# Side-chain changes in a minibinder for a Sordariales superoxide dismutase

The target was a superoxide dismutase from the fungal order Sordariales, possibly a single domain of the protein. The site consisted mostly of loops, mixing hydrophobic side chains with asparagines and arginines. The binder was a helical protein of 87 residues.

Target sequence: MHILSLVSLLGAATLAVGQSDNTTVTGKLGDARPVRNNPVIGEKWVAKFDSATVKGTVTAIAHKLGVNYTVDVTGLPEGKGPFKYHVHLRGVPADGNCTETGGHLDSYQRGDSPPCNNKAPATCEVGDLSGKYGTVEGPKAVKSFNDPYSALNKINLGYIGDRGIVFHDASSARIACATLKKVKEEDTCDD

Starting binder sequence: MTAKELFHMLLKEFIKLAKPEVDWKKSKEEIKGFIAILEEMKKMLKDGPKEEIREVMKEELGANEDYTIEDLGVDIDDNIEYLEGFL

Predicted complex (target, then binder):
């Protein structure tokens, strides 16, 4: 197993160069399955943003088909958009380092190239919310959508709970991140 | 060990192992072990004590009436197919 640790060093350096070739494929192009079996319909998860610049929430609510998202943030830096946003593999660590959220949630190993075709969202990375449903411009962003391929069922490949939501500027820099955390029933009554 | 206790242990292991951040490319033996757990659970969904299975699903997944034994079978099949992609 120690030999496999060397593979991680190769992946980061060699993949940066493929920008000039739109036909480059970085994954298996796997398709996501629609999620119809969330066990607790209406279950609410919230990523709370309170960075130096970005404030607000991304809310995810378990639906009979996938997840209903609401983006409601302010403070996206002027002139730095359009802003992309994704569900990432890991939650945000205590020090707030967005890099530690890892890559996009991509359970079907689609890959991030070629870019998401929003007319065929099943063929995009599960976590590629802005690729499927549009970027935001800021500084304020309010947007709602349903993603059939996200799950709040722990054993589904599209499970989003306790993962990080990350905003990226036009240069792909990670500018803000927050972990989706489950909200208790009593905490949801103060809309 | 009762059938309920066995199913409970298998479902807990499934939940622990069903994380996409696990690097399955590193060990085919771990993949085969996980698939074996999933296959045993499929047999229990078919042949096992349905009421006890539903109790465990409610306890571990928070399941309400909208998430059935059949739905769990679909999730198991999806995970097997995903894992087989690394073999």
């Amino acid at each position: 197993m120690h030999i496999l640790s060397l593979v991680s060093l190769l992946g980061a350096a060699t993949l940066a160069v493929g920008q000039s070739d739109n036909t480059t494929v970085t994954g298996k192009l796997g398709d996501a399955r629609p999620v119809r079996n969330n066990p607790v319909i209406g279950e609410k998860w919230v990523a709370k943003f309170d960075s130096a610049t970005v404030k607000g929430t991304v809310t995810a609510i378990a639906h009979k088909l996938g997840v209903n998202y609401t983006v409601d943030v302010t403070g996206l830096p002027e002139g730095k958009g359009p802003f992309k946003y994704h569900v990432h593999l890991r939650g945000v660590p205590a020090d707030g380092n967005c890099t530690e959220t890892g890559g996009h949630l991509d359970s079907y190993q689609r890959g991030d190239s070629p870019p998401c075709n929003n007319k065929a969202p099943a063929t995009c990375e599960v976590g590629d919310l802005s690729g499927k449903y549009g970027t935001v411009e800021g500084p304020k962003a309010v947007k709602s959508f349903n993603d059939p391929y996200s799950a709040l069922n722990k054993i589904n490949l599209g499970y989003i709970g306790d993962r990080g939501i990350v905003f990226h500027d036009a240069s792909s820099a990670r500018i803000a991140c927050a972990t989706l955390k489950k909200v208790k029933e009593e905490d949801t009554c103060d809309d | 060990m009762t059938a309920k206790e066995l199913f409970h242990m298998l479902l807990k292991e499934f939940i622990k192992l069903a994380k996409p951040e696990v690097d399955w490319k590193k060990s085919k033996e771990e993949i085969k072990g996980f698939i074996a757990i999933l296959e045993e659970m499929k047999k229990m969904l078919k042949d096992g004590p349905k009421e006890e299975i539903r109790e465990v699903m409610k306890e571990e997944l928070g399941a309400n009436e909208d998430y059935t034994i059949e739905d769990l079978g679909v999730d198991i099949d999806d995970n097997i197919e995903y894992l087989e992609g690394f073999l």

At the start, binder Phe14, Ala18 and Asp75 lay against target Ile155. Binder Asp78 and Glu81 formed salt bridges with target Arg33, as binder Glu21 did with target Arg163. Every structure and binding effect described here was predicted by computation, not measured. Each mutant was made from, and compared with, the best binder so far, called the template.

1. Changing lysine 26 to methionine and aspartate 75 to glutamate greatly improved predicted binding. Position 26 made no lasting target contact in either form. On binder helix 5, Asp75 had hydrogen-bonded to target Asn37 and Asn153, whereas the longer Glu75 bonded to target Asn156 and stayed against Ile155. The binder shifted, bringing its Trp24 against target Asp106 and its Tyr67 into a hydrogen bond with target Asn153. Glutamate's reach was the likelier cause, although the changes were not separated. This mutant became the template.

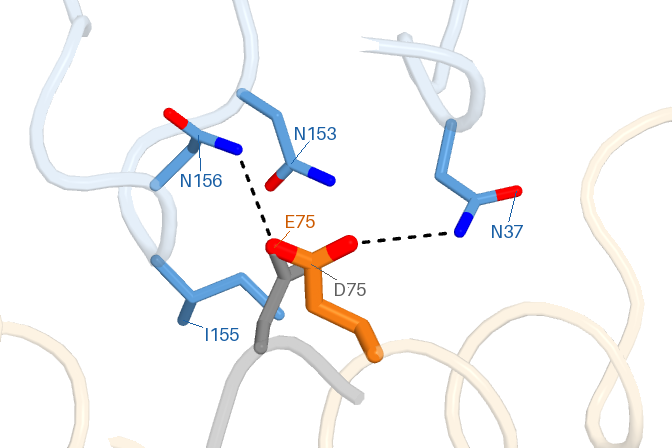
Aspartate 75 (old side chain, gray) to glutamate (new side chain, orange), with target Asn37, Asn153, Ile155 and Asn156 in blue. In every panel, a dashed line is a polar contact in that particular model; a bond that most other predictions lack is treated as absent in the text.

2. With aspartate 66 changed to histidine and aspartate 78 to isoleucine, computed binding went up. Neither residue at loop position 66 held a target contact. Binder Asp78 only grazed target Arg33 in the template, whereas Ile78 packed against it, plausibly using the arginine's hydrocarbon stem. Binder Asn79 also gained a hydrogen bond to the target Ile155 backbone, and binder Tyr82 met target Leu29. Both changes were carried into the template.

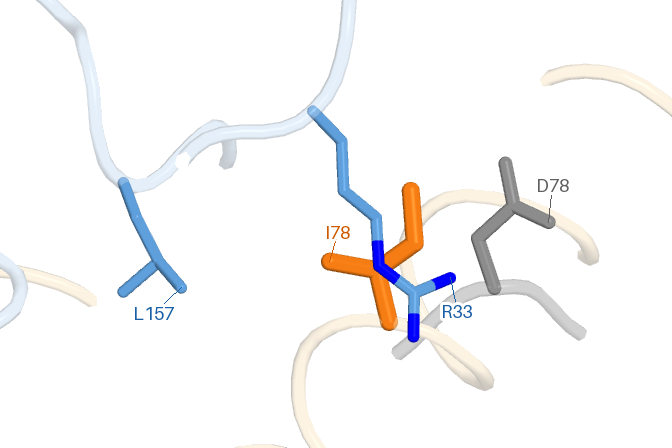
Aspartate 78 to isoleucine, with target Arg33 and Leu157.

3. The calculation strongly disfavored glutamate 21 to lysine combined with isoleucine 78 to valine. Binder Val78 still met target Arg33 and added Leu157. On helix 2, however, binder Lys21 lost the salt bridge to target Arg163 and the packing against Leu89, suggesting that charge reversal was the greater cost. The template was kept.

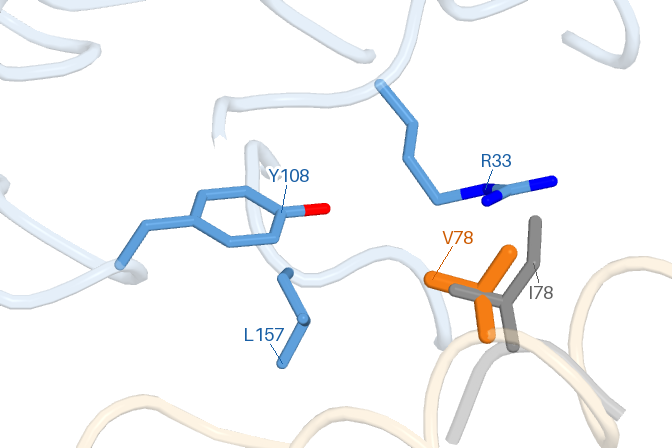
Isoleucine 78 to valine, with target Arg33, Tyr108 and Leu157.

4. Alanine 18 to valine and asparagine 79 to glutamine were together predicted to weaken binding sharply. Binder loop residue 18 remained against target Ile155, but binder Gln79 lost the hydrogen bond to that residue's backbone and merely brushed target Leu157. The longer amide may have overshot its partner, though valine's bulk could also have contributed.

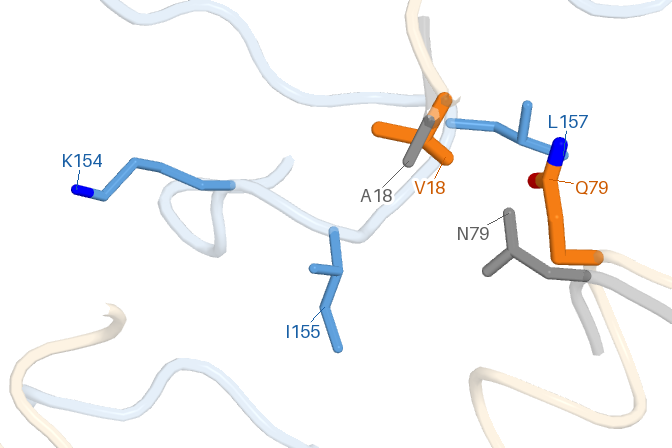
Alanine 18 to valine and asparagine 79 to glutamine, with target Lys154, Ile155 and Leu157.

5. Computed binding fell steeply on changing proline 20 to isoleucine and isoleucine 78 to glutamate. Binder Pro20 had rested on target Ser107 and Leu157; its replacement held no contact, and neighboring Glu21 lost its bridge to target Arg163. Binder Glu78 lay against target Arg33 without forming a salt bridge, despite their opposite charges.

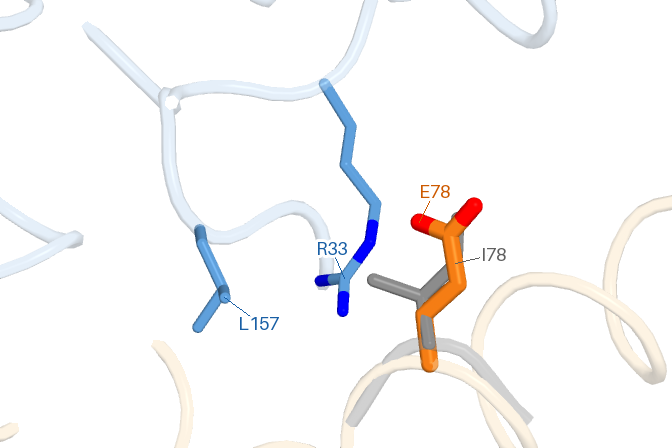
Isoleucine 78 to glutamate, with target Arg33 and Leu157.

6. Glutamate 75 to lysine, paired with glutamate 81 to alanine, greatly reduced predicted binding. The mutant could not be placed reliably, so its contacts were unknown. The changes removed the acids that had hydrogen-bonded to target Asn37 and Asn156 and paired with target Arg33, respectively, and either loss may have mattered.

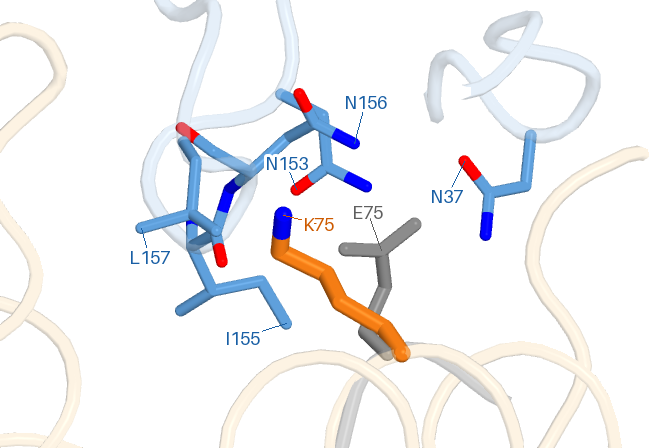
Glutamate 75 to lysine, laid onto the template's pose, with target Asn37, Asn153, Ile155 and Asn156.

7. Changing phenylalanine 14 to leucine and glutamate 81 to leucine was heavily disfavored by the calculation. No dependable arrangement of the complex emerged. On binder helix 1, leucine might have covered target Ile155 less well than the aromatic ring had, and at position 81 it offered no charge for target Arg33.

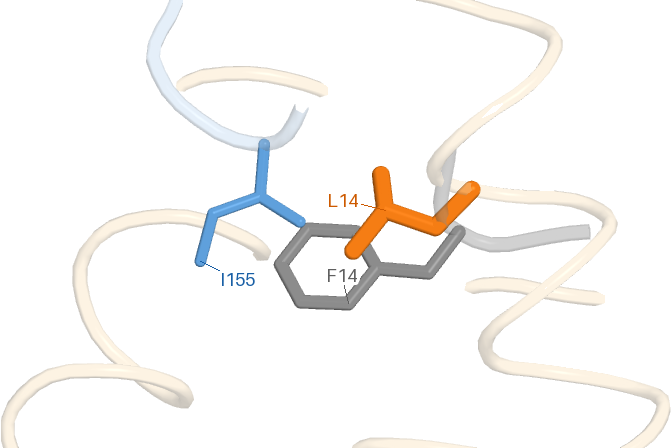
Phenylalanine 14 to leucine, with target Ile155.

8. Predicted binding was much reduced by alanine 63 to glutamine with phenylalanine 86 to tryptophan. Binder residue 63 only exchanged a faint contact with target Pro39 for one with Val40. Binder Trp86 kept target Leu29 and reached Gln109, but the binder moved and its Trp24 left target Asp106, Ser107 and Gln109. The larger ring may have displaced more useful packing.

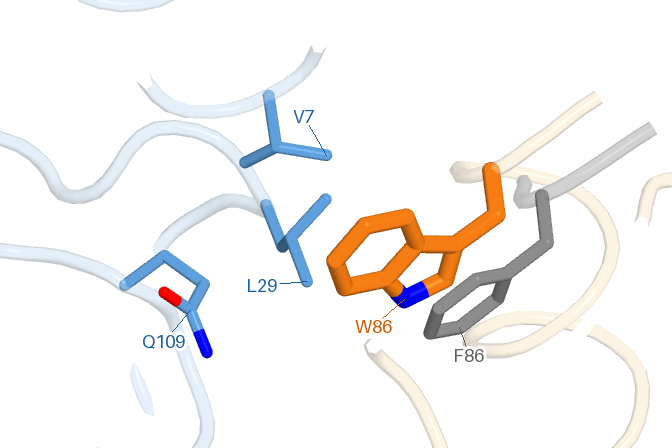
Phenylalanine 86 to tryptophan, with target Val7, Leu29 and Gln109.

9. When phenylalanine 14 was changed to tryptophan and lysine 19 to glycine, computed binding went far down. Binder Trp14 still met target Ile155, and binder residue 19, previously unengaged, skimmed target Tyr159 and Arg163. In the shifted complex, binder Glu21 lost target Leu89 and Arg163. Either added bulk or a more flexible loop could have unseated helix 2.

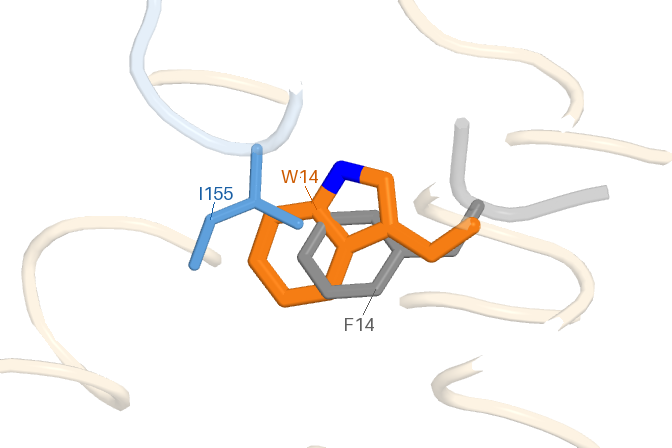
Phenylalanine 14 to tryptophan, with target Ile155.

10. Aspartate 71 to glutamate with glutamate 75 to proline was predicted to weaken binding greatly. Both original residues had contacted target Asn37, but the mutant's placement was too uncertain to interpret. Proline lacks glutamate's hydrogen-bonding group and may also have distorted helix 5.

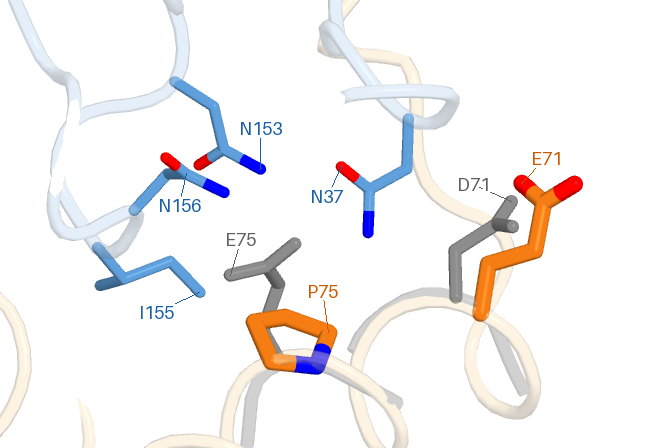
Glutamate 75 to proline and aspartate 71 to glutamate, laid onto the template's pose, with target Asn37, Asn153, Ile155 and Asn156.

11. Proline 20 to serine and isoleucine 78 to glutamate produced a large drop in computed binding. Binder Ser20 lost proline's packing, binder Glu78 only brushed target His2 and Arg33, and the shifted binder lost its bridge to target Arg163. As in mutant 5, proline's rigid ring may have been needed to position helix 2, but both mutants also carried Glu78.

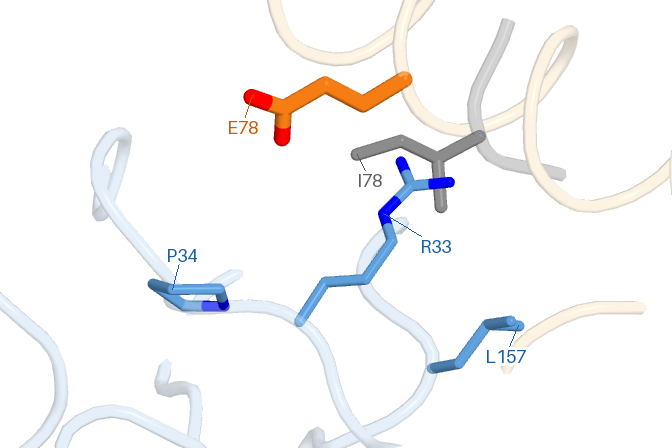
Isoleucine 78 to glutamate, with target Arg33, Pro34 and Leu157.

12. The calculation strongly disfavored leucine 61 to lysine with glutamate 75 to aspartate. On binder helix 4, Lys61 gave up leucine's hydrophobic contact with target Ile155. Binder Asp75 scarcely reached target Asn37 and Asn156, losing the hydrogen bonds, and the binder shifted. This agreed with mutant 1 in suggesting that the acid's length mattered.

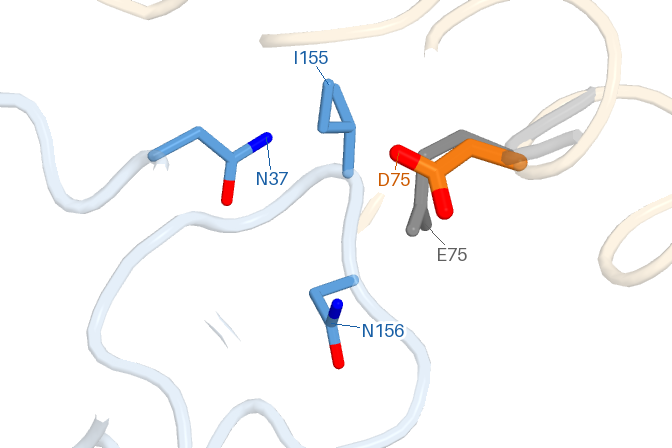
Glutamate 75 to aspartate, with the template laid onto the new pose beside target Asn37, Ile155 and Asn156.

13. Glycine 62 to tyrosine and tyrosine 67 to phenylalanine lowered predicted binding substantially. Binder loop residue 62 remained at the margin, near target Pro39 and Val40. Binder Phe67 kept target Asn37 and Pro39 but lost Asn38 and the hydrogen bond to Asn153, making the missing hydroxyl a plausible cause.

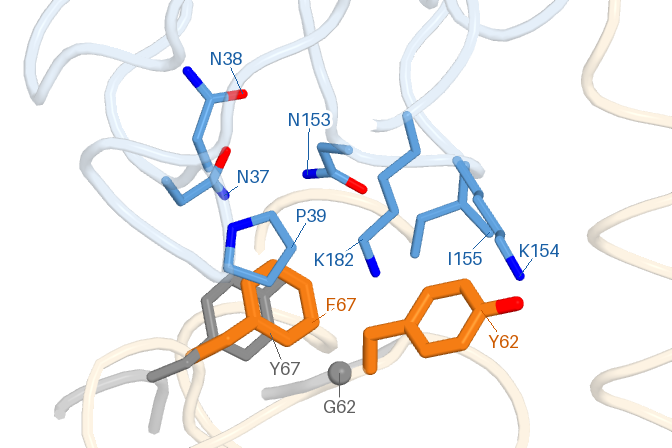
Tyrosine 67 to phenylalanine and glycine 62 to tyrosine, with target Asn37, Asn38, Pro39, Asn153 and Lys182.

14. With tyrosine 67 changed to phenylalanine and glutamate 81 to tyrosine, computed binding went down sharply. The bond to target Asn153 again disappeared, and binder residue 81 traded its salt bridge with target Arg33 for packing against Leu29. The binder moved and lost its bridge to target Arg163 too. The new packing apparently could not replace these polar links.

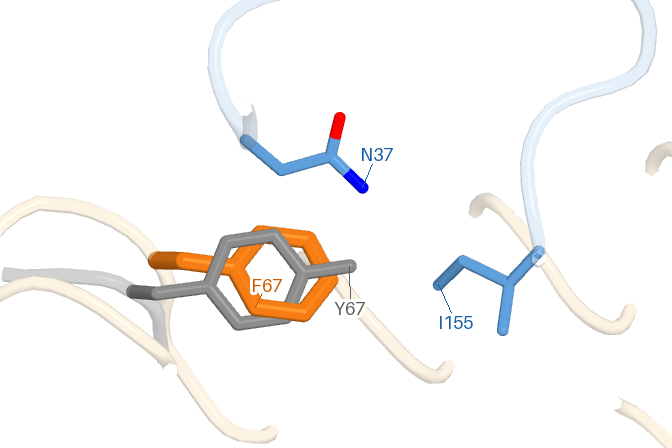
Tyrosine 67 to phenylalanine, with the template laid onto the new pose beside target Asn37 and Ile155.

15. Glutamate 21 to proline with leucine 72 to phenylalanine greatly reduced predicted binding. Binder Pro21 touched target Leu89, Leu105 and Arg163 but could form no salt bridge. Binder Phe72 met target Ile155 more fully than leucine had, while the binder shifted and its Ala18 left that residue. Lost charge pairing, crowding or both may have been responsible.

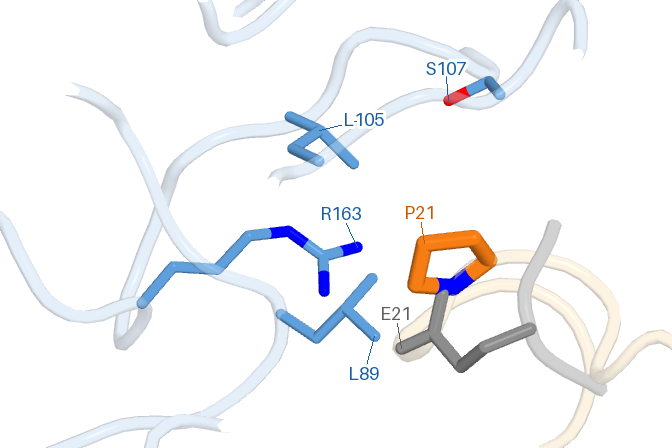
Glutamate 21 to proline, with target Leu89, Leu105, Ser107 and Arg163.

The best design was mutant 2, carrying Met26, His66, Glu75 and Ile78. Its interface was modelled with confidence, and its predicted binding was far better than that of the starting binder.

Final binder sequence: MTAKELFHMLLKEFIKLAKPEVDWKMSKEEIKGFIAILEEMKKMLKDGPKEEIREVMKEELGANEHYTIEDLGVEIDINIEYLEGFL

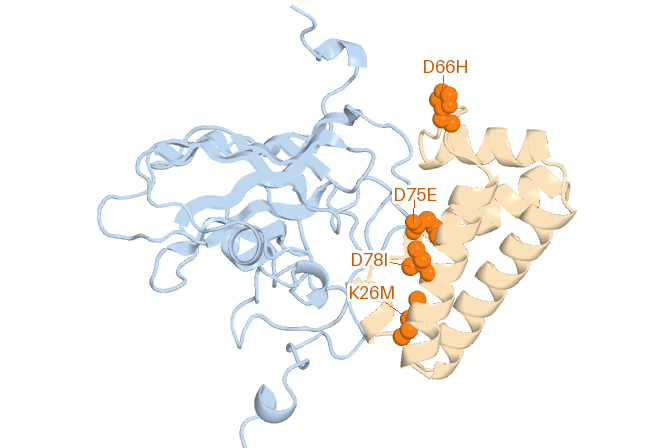
The final complex, with the target pale blue, the binder pale orange and side chains that differ from the start as orange spheres.

The predictions favored a binder that surrounded target Ile155 with hydrophobic side chains, here Phe14, Ala18 and Leu61, and added well-placed hydrogen bonds. These came from a long acid at 75 for target Asn37 and Asn156, a tyrosine at 67 for target Asn153, and a short amide at 79 for the target Ile155 backbone. Target Arg33 was best matched by hydrophobic Ile78 and acidic Glu81 on the binder, and target Arg163 by an acid at 21. Binder Pro20, Trp24, Tyr82 and Phe86 supplied rings that packed against neighboring target loops.

The calculation disfavored mutants that removed, reversed or shortened those acids, dropped the hydroxyl at 67, replaced the proline at 20, or enlarged residues 14, 18, 72, 79 or 86. Because the changes came in pairs, each preference for a single position remained an inference.